Fitting an antibody to SdhE

A protein surface made of helices and a loose tail poses an awkward chemical problem. Helices use most of their backbone hydrogen bonds internally, so a partner must recognize them largely by their side chains, while a tail offers free backbone but costs entropy to hold still. The site here had both. It belongs to the FAD assembly factor SdhE from Alphaproteobacteria, and the binder was an antibody Fv, a pair of heavy and light variable domains.

Target sequence: MTDDLEAARKRLSYRAHHRGTKEMDLILGPFADLFLPGYDATKLARFEAVLDQSDADLLSWVTGQSPLGQGADIELLGEVVAFAHKGLAK

Starting design: VH: QVQLVESGGGVVQPGRSLRLSCAASGFTFSNYPMHWVRQAPGKGLEWVALIFQNGALKYYADSVKGRFTISRDNSKNTVYLQVNTLRAEDTALYYCARLTFDIGTGLINIFEYWGQGTLVTVSS VL: QSVLTQPPSVSAAPGQMVTISCSGSSSNIGRFYVSWYQHLPGTAPKLLIYDNDERPSGIPDRFSGSKSGTSVTLGITGLQTGDEADYYCGTGALPGGFYVFGGGTKLTVL

Predicted complex (target, then binder):
Amino acid sequence: MTDDLEAARKRLSYRAHHRGTKEMDLILGPFADLFLPGYDATKLARFEAVLDQSDADLLSWVTGQSPLGQGADIELLGEVVAFAHKGLAK
Amino acid sequence: QVQLVESGGGVVQPGRSLRLSCAASGFTFSNYPMHWVRQAPGKGLEWVALIFQNGALKYYADSVKGRFTISRDNSKNTVYLQVNTLRAEDTALYYCARLTFDIGTGLINIFEYWGQGTLVTVSS
Amino acid sequence: QSVLTQPPSVSAAPGQMVTISCSGSSSNIGRFYVSWYQHLPGTAPKLLIYDNDERPSGIPDRFSGSKSGTSVTLGITGLQTGDEADYYCGTGALPGGFYVFGGGTKLTVL
């Protein structure tokens, strides 16, 4: 159980850091580094669903080109968007 | 040109309420989170509240949690701040602001656009 | 009691330079890009510096920013009487809230 949970954190962290675009790597990677250690299995599954979204959709939500609530976990996606808007230094 | 115009300030007694409004123009309002920032007399700027594009997520400074409510009407390009149970320390000039975020240009974490502010005075 | 600490005031003569410090922590300045704002009496705050050290269009190069660890510094050279204003640093923050400002620094040009 604990080993399965830590394996899931490592797998999702890898996915967050290895997107198809540099923009999303620079948002999702640092987000995962900060927050995934505190996630339980339920929240890891929710985060996996966010990672399943295309980079184009994620970027459109982060930049404000599309409003939140268009076919995504609004609460968790909103936390990712808020994190991006805090201005993480590169 | 982005414009933000606040209204609804005034003089009120402690324990009373006001609704502040901010009318926005010059951008696609429904695509941006909106913020309130205030400045008490003789004091610095204090971030107050944030509402996301569709109103689903809201964040508040600890100093106003439970007393203030941020809301928006995207059909009217307007963000609101309901300021309830007012205290003397809530006396301030209240600004509406939009945070600019553009990964492509590097304009990140920037309150580039501000209104002129609306004054709330809490006085007995 | 601001999370970000600035000197309450600084002063210098026209033509001189000043620096304004802003000290924070690993949960704010150490993690997020910092902006500087100029607040002239009777106006809205105005962005001077973003991304720690970048100037928006229209801000002269006598305004500069730098970051070292958990502190940032605004530099103003060639001081003019029109530079008299309050100056604020601002950045994202963890945990709680979303954004924090410094307490502000009043610049007086003698």

All structures and binding changes came from computer predictions, with nothing measured in the lab. A script chose each step's edits and applied them to the working design, the best one so far. Binder residues are labelled heavy or light, and all others are the target's. Numbering runs sequentially along each chain, with no antibody scheme applied.

The first step combined heavy N109S with light Y33E, and it was predicted to boost binding greatly. The starting design had no reliable placement on SdhE, but this one settled around the target's C-terminal end. Heavy Ser109, in CDR-H3, lay against His85 and hydrogen-bonded to its backbone. Light Glu33, in CDR-L1, paired backbone to backbone with Gly87, touched Gly87 and Ala89, and held Lys90 through a salt bridge and a hydrogen bond to its backbone. Smaller side chains may have let the tail approach, though neither edit could be credited alone. Both entered the working design.

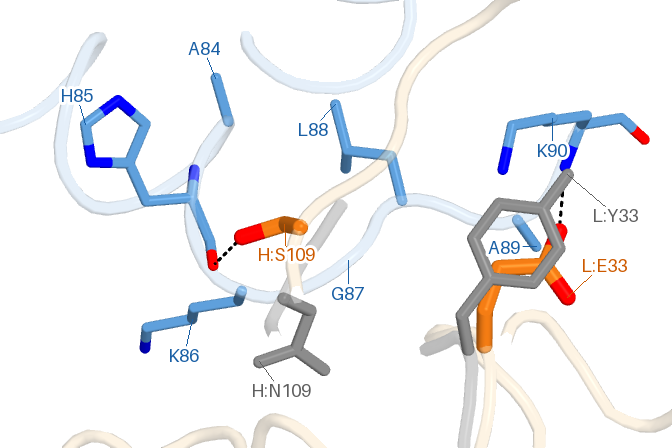
Light Y33E and heavy N109S beside target Ala84 through Lys90, with old side chains gray, new ones orange and target residues blue. Throughout, dashed lines are the polar contacts of just the one model drawn; some don't hold up in repeat predictions, and the text doesn't count them.

Heavy L107F with light F98V gave a far poorer predicted binder. Heavy Leu107 had nestled among Leu26, Ile27 and Leu88, its backbone hydrogen-bonded to Lys90, while light Phe98, in CDR-L3, had covered Ala82, His85 and Lys86. The variant could not be placed with confidence. A rigid ring may have crowded the aliphatic patch, or valine may have been too short to reach the helix. Neither edit was kept.

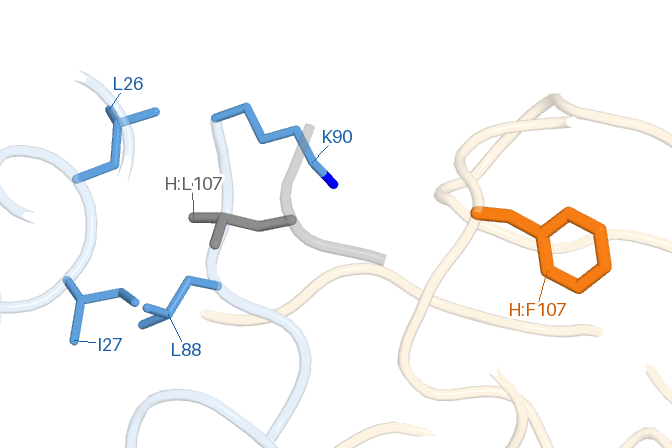
Heavy L107F laid onto the earlier pose, near Leu26, Ile27, Leu88 and Lys90.

Light F32S, tried alone, was expected to hurt badly. The CDR-L1 phenylalanine had spread across Phe83, Lys86, Gly87 and Leu88, where the last helix gives way to the tail. With serine, the complex had no dependable arrangement. A small hydroxyl side chain probably could not replace that broad nonpolar face, and the phenylalanine stayed.

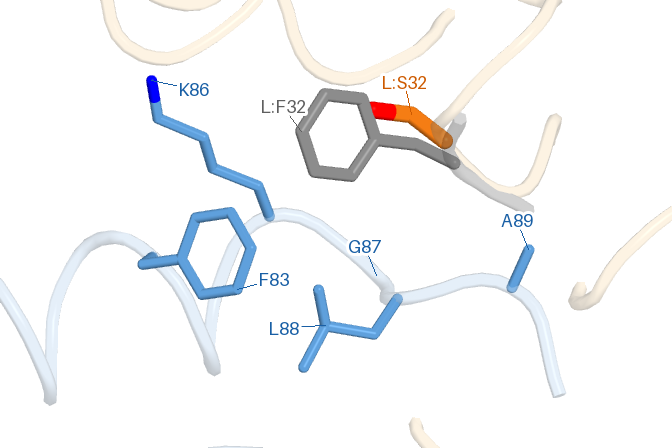
Light F32S on the earlier pose, beside Phe83 and Lys86 through Ala89.

Pairing heavy I103R with light F32V was predicted to diminish binding sharply. Heavy Ile103 had rested against Glu23, Leu59 and Thr63. Arginine could in principle pair with that glutamate, but no convincing complex emerged. Its charge may have suited Leu59 poorly, and valine at light 32, although nonpolar, lacked the reach of the ring. The pair was dropped.

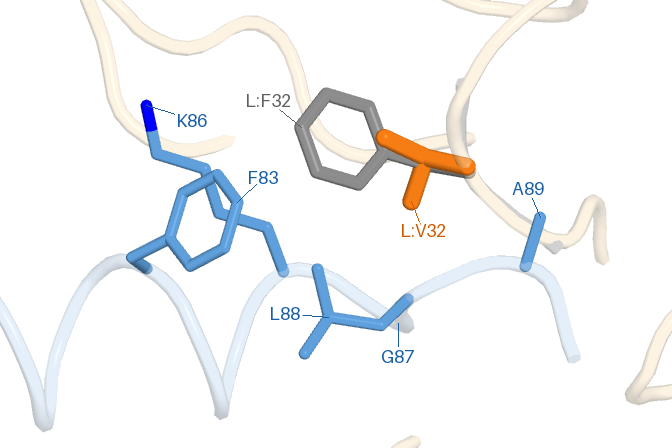
Light F32V on the earlier pose, facing Phe83, Lys86, Gly87 and Leu88.

Heavy F101T and light R31N made a much poorer predicted binder. Heavy Phe101, in CDR-H3, had bridged Val62 and Thr63 on one helix with Ala84 and His85 on another, whereas threonine reached only His85. Light Asn31 kept the arginine's backbone hydrogen bond with Ala89 but lost its contact with Leu34. Elsewhere, heavy Leu57 left Ile74 and light Glu33 lost its salt bridge. Thinner packing between the helices was a plausible contributor, and both edits were discarded.

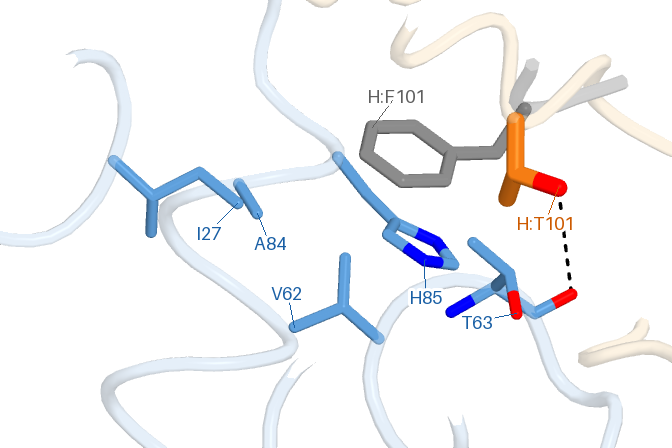
Heavy F101T with Ile27, Val62, Thr63, Ala84 and His85.

Next came heavy G106Q with light F32W, a combination expected to hurt severely. Heavy Gly106 had only grazed Lys90, and the variant's position on the target was uncertain. Glycine allows backbone turns that glutamine resists, and tryptophan may have been too large for the seat beside Phe83. Either could have been responsible, and the working design stood.

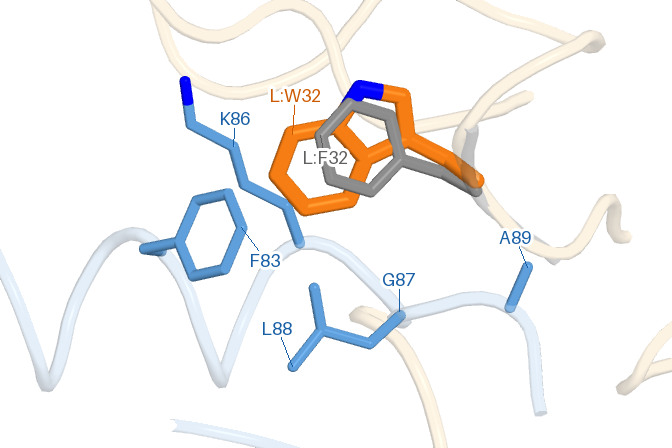
Light F32W overlaid on the earlier pose, near Phe83 and Lys86 through Ala89.

Heavy L107E plus light R31T was predicted to diminish binding greatly. With no trustworthy pose to inspect, the old contacts offered the best clue: glutamate would bring a charge among Leu26, Ile27 and Leu88, whose side chains could not compensate for its lost water. Threonine at light 31 might also have fallen short of Leu34. Both were set aside.

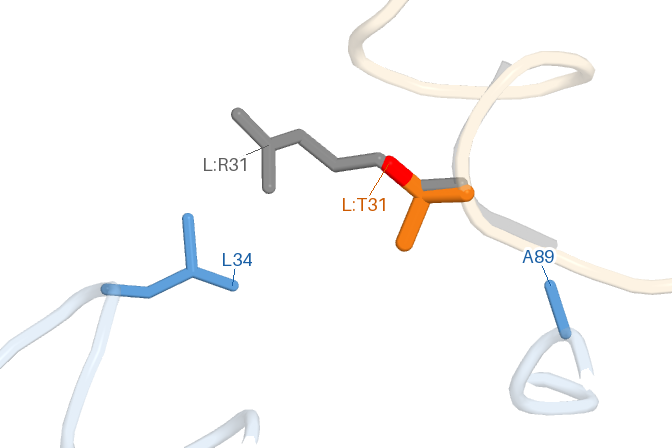
Light R31T on the earlier pose, with Leu34 and Ala89.

The step joining heavy F101N to light F98W produced a far poorer predicted binder. Both phenylalanines had touched His85, and without them the antibody found no clear placement. Asparagine was probably too small and polar to bridge the helices, while tryptophan may have overfilled the space by Ala82. The original rings were retained.

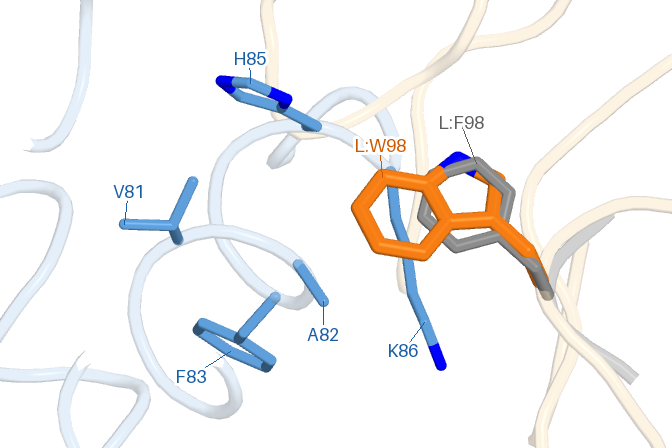
Light F98W on the earlier pose, near Val81, Ala82, Phe83, His85 and Lys86.

Heavy Y59D with heavy S109R was expected to hurt a great deal. Heavy Tyr59, in CDR-H2, had merely brushed Gly78 and Glu79, while heavy Ser109 had sat close against His85. The variant lacked a reliable pose and was rejected. Aspartate may have been repelled by Glu79, and arginine may not have fitted where serine had.

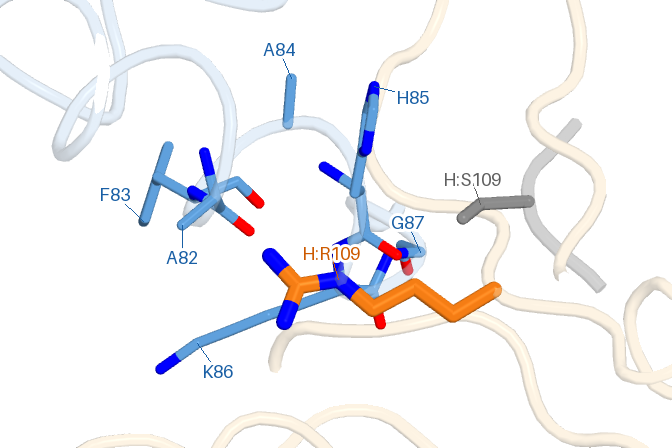
Heavy S109R laid onto the earlier pose, alongside Ala82 through Gly87.

Heavy A56G left predicted binding about the same. Neither alanine nor glycine at this CDR-H2 position made lasting contact with SdhE, so the methyl group apparently mattered little to the interface. With no clear gain, the working design kept alanine.

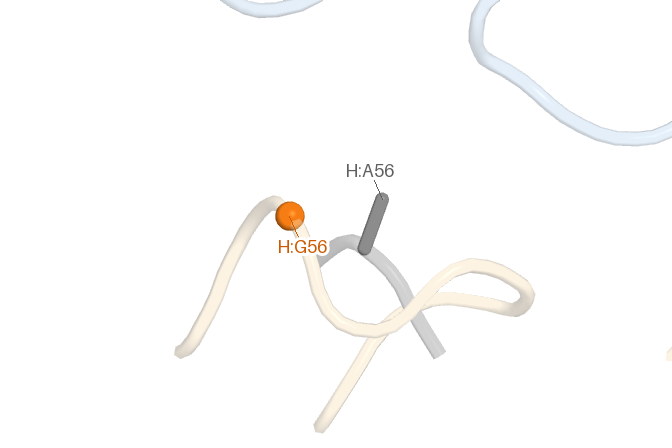
Heavy A56G, with no target residue close enough to draw.

Together, heavy F52K and heavy S109Q were predicted to diminish binding steeply. Heavy Phe52 had lain along Gly78, Val81 and Ala82, a stretch of helix whose small residues leave room for a flat ring. Lysine would cover it poorly, and glutamine may have been too long to reproduce serine's hydrogen bond to the His85 backbone. No firm pose was available to separate these ideas, and neither edit survived.

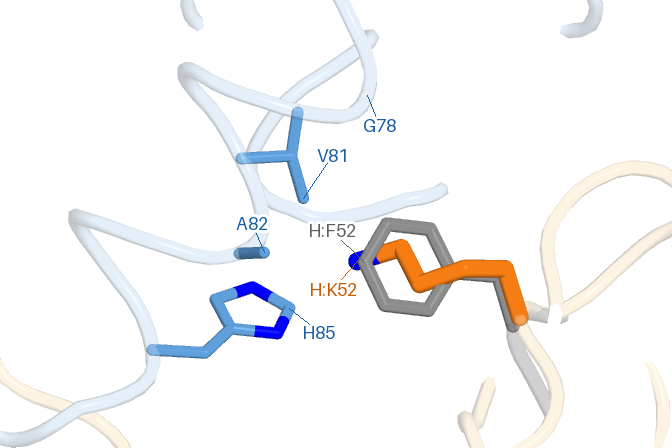
Heavy F52K on the earlier pose, by Gly78, Val81, Ala82 and His85.

Heavy L57V with heavy F101L yielded a much poorer predicted binder. Heavy Leu57 had leaned on Ile74, and heavy Phe101 had spanned the neighboring helices. Both replacements were nonpolar, yet the placement became unreliable, suggesting that length or shape mattered at one or both positions. The working design was unchanged.

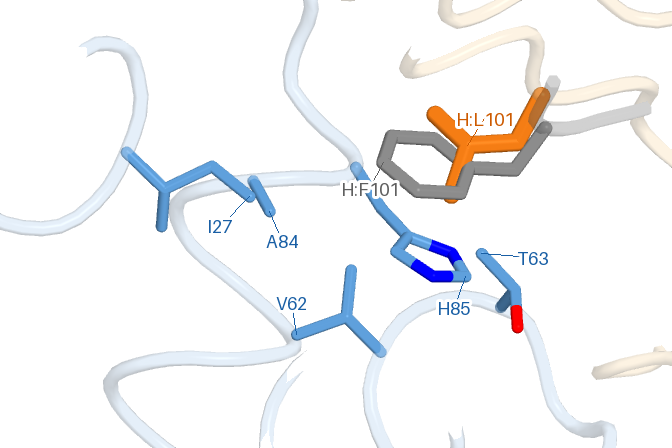
Heavy F101L with Ile27, Val62, Thr63, Ala84 and His85.

Heavy F101W, accompanied by light R31G, was expected to hurt greatly. Tryptophan kept the phenylalanine's partners and added a hydrogen bond to the Ala84 backbone. Light Gly31 still bonded to Ala89 but no longer touched Leu34. Heavy Phe52 gained His85 and heavy Asn54 gained Pro67, while packing was lost between heavy Leu57 and Ile74, heavy Ile103 and Thr63, and heavy Ser109 and His85. These mixed changes did not readily explain so large a drop. The edits were not carried forward.

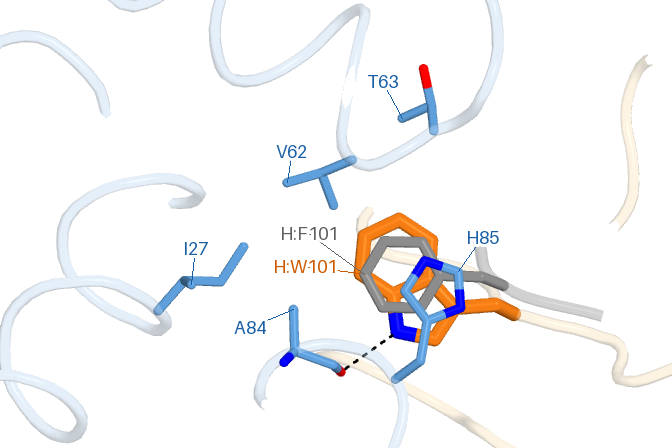
Heavy F101W among Ile27, Val62, Thr63, Ala84 and His85.

Light R31L with light E33M was predicted to boost binding. Light Leu31 stayed against Leu34 but gave up the backbone hydrogen bond with Ala89. Light Met33 kept the backbone pairing with Gly87 and lay along Gly87, Ala89 and Lys90, trading glutamate's polar bonds to Lys90 for packing. Farther off, heavy Phe52 gained His85, heavy Tyr59 hydrogen-bonded to the Gly78 backbone, heavy Leu57 moved from Ile74 to Val81, and heavy Ile103 lost Thr63. Exposed salt bridges often contribute little because water competes for both charges, so nonpolar contact may have served this edge better. Both edits joined the working design, their separate shares unknown.

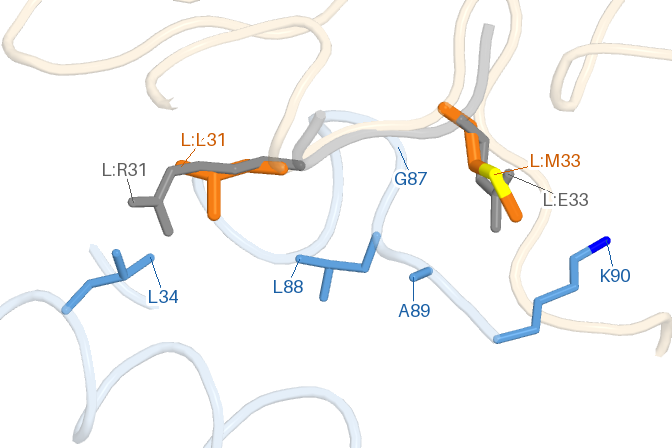
Light E33M and light R31L with Leu34 and Gly87 through Lys90.

Heavy P33Y and light F32E gave a far poorer predicted binder than this updated design. Heavy Pro33, in CDR-H1, had scarcely reached His85, while light Phe32 had covered the junction of helix and tail. The variant had no well-defined pose and was dropped. A charge beside Phe83 and Leu88 was a likely liability, though the tyrosine's own effect could not be separated from it.

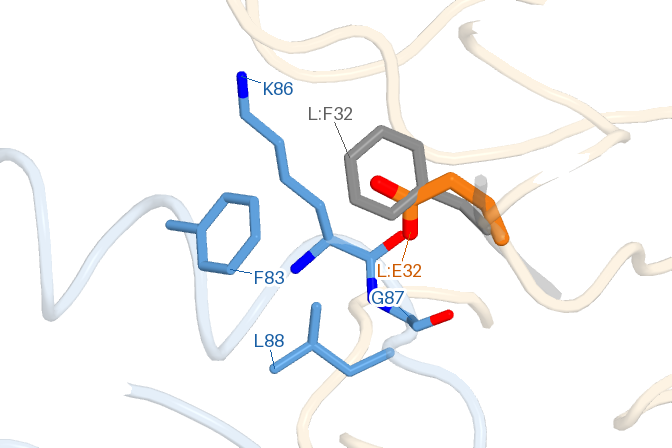
Light F32E on the earlier pose, near Phe83, Lys86, Gly87 and Leu88.

Combining heavy S109D with light G92R was expected to hurt badly. Light Gly92 had been in faint contact with Lys86, so arginine would add bulk and positive charge near a lysine. Aspartate at heavy 109 would put a negative charge by the His85 backbone, without serine's ability to donate a hydrogen bond. Either might explain why the antibody could no longer be placed reliably. Neither was adopted.

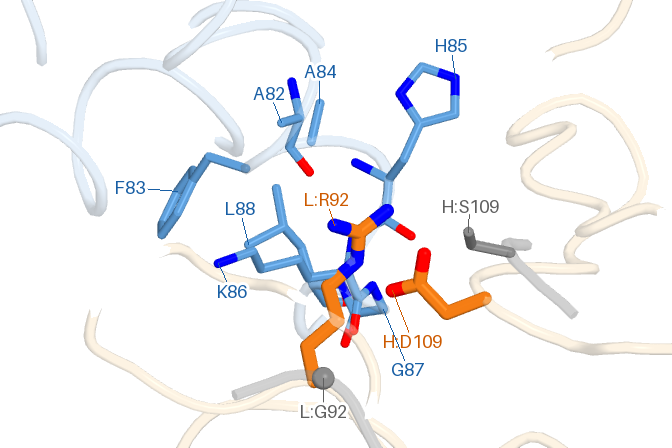
Heavy S109D and light G92R on the earlier pose, along Ala82 through Leu88.

Heavy N54L with light F98Q was predicted to diminish binding sharply. Heavy Leu54 settled against Ser66 and Pro67, where asparagine had only skimmed Pro67 and Leu68. Light Gln98, however, hardly reached Lys86, whereas the ring had pressed on both His85 and Lys86. Backbone hydrogen bonds appeared from light Leu31 to Ala89 and light Gly96 to Lys86, but heavy Leu99 and heavy Ser109 lost their packing against His85, and heavy Leu107 left Leu88. Gains at the rim apparently could not offset a looser center, and the pair was discarded.

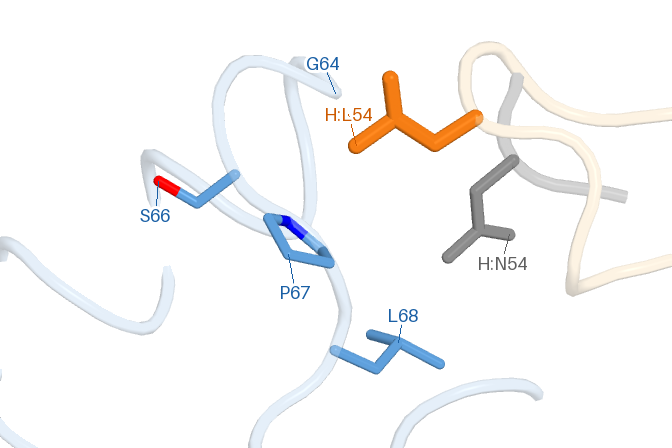
Heavy N54L beside Gly64, Ser66, Pro67 and Leu68.

Heavy P33L, on its own, was expected to help. Leucine rested against His85, which proline had only just reached. Around it, heavy Phe52 exchanged His85 for Leu68 and Gly78, heavy Leu57 returned from Val81 to Ile74, and heavy Gln53 lost a hydrogen bond to the Thr63 backbone. The longer side chain probably filled spare room beside the histidine and let its neighbors repack. This edit was kept.

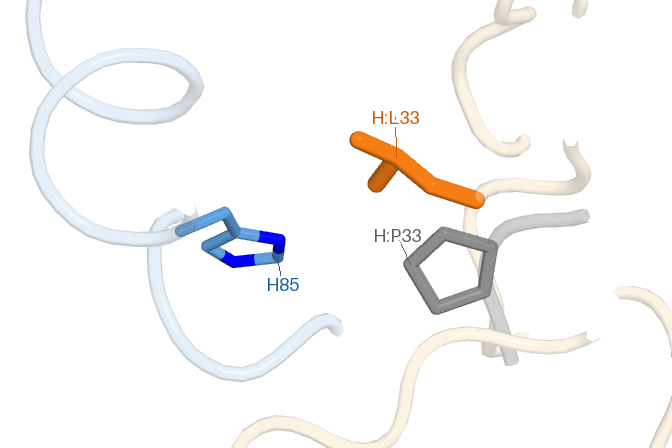
Heavy P33L next to target His85.

That working design was the best overall, a far better predicted binder than the start, with a confidently modelled interface. It carried heavy P33L, heavy N109S, light R31L and light Y33M, the last reached by way of glutamate.

Final design: VH: QVQLVESGGGVVQPGRSLRLSCAASGFTFSNYLMHWVRQAPGKGLEWVALIFQNGALKYYADSVKGRFTISRDNSKNTVYLQVNTLRAEDTALYYCARLTFDIGTGLISIFEYWGQGTLVTVSS VL: QSVLTQPPSVSAAPGQMVTISCSGSSSNIGLFMVSWYQHLPGTAPKLLIYDNDERPSGIPDRFSGSKSGTSVTLGITGLQTGDEADYYCGTGALPGGFYVFGGGTKLTVL

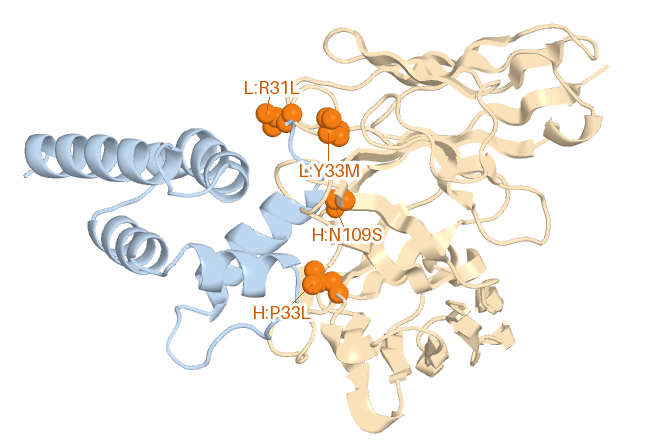
The whole final complex, with the target pale blue, the binder pale orange and side chains that differ from the start as orange spheres.

For this target, the predictions favored a binder that enclosed His85 and followed the tail beyond it. Heavy Leu33, heavy Leu99, heavy Phe101 and light Phe98 supplied a nonpolar surround, while the small heavy Ser109 hydrogen-bonded to the histidine's backbone. Light Phe32 covered the end of the helix, heavy Leu107 met the aliphatic patch at Leu26 and Ile27, and heavy Phe52, heavy Leu57 and heavy Ile103 extended the packing. Along the tail, light Met33 combined backbone pairing with side-chain contact, and light Asp51 provided a salt bridge to Lys90. Single edits supported leucine at heavy 33 and phenylalanine at light 32, while the other preferences rested on paired edits or modelled contacts.

The predictions also favored leucine and methionine together at light 31 and 33 over a charged pair. They ran against variants that put charges onto the nonpolar patches, gave heavy 109 a larger or charged side chain, or replaced the phenylalanines at heavy 101, light 32 and light 98, even with other hydrophobic residues.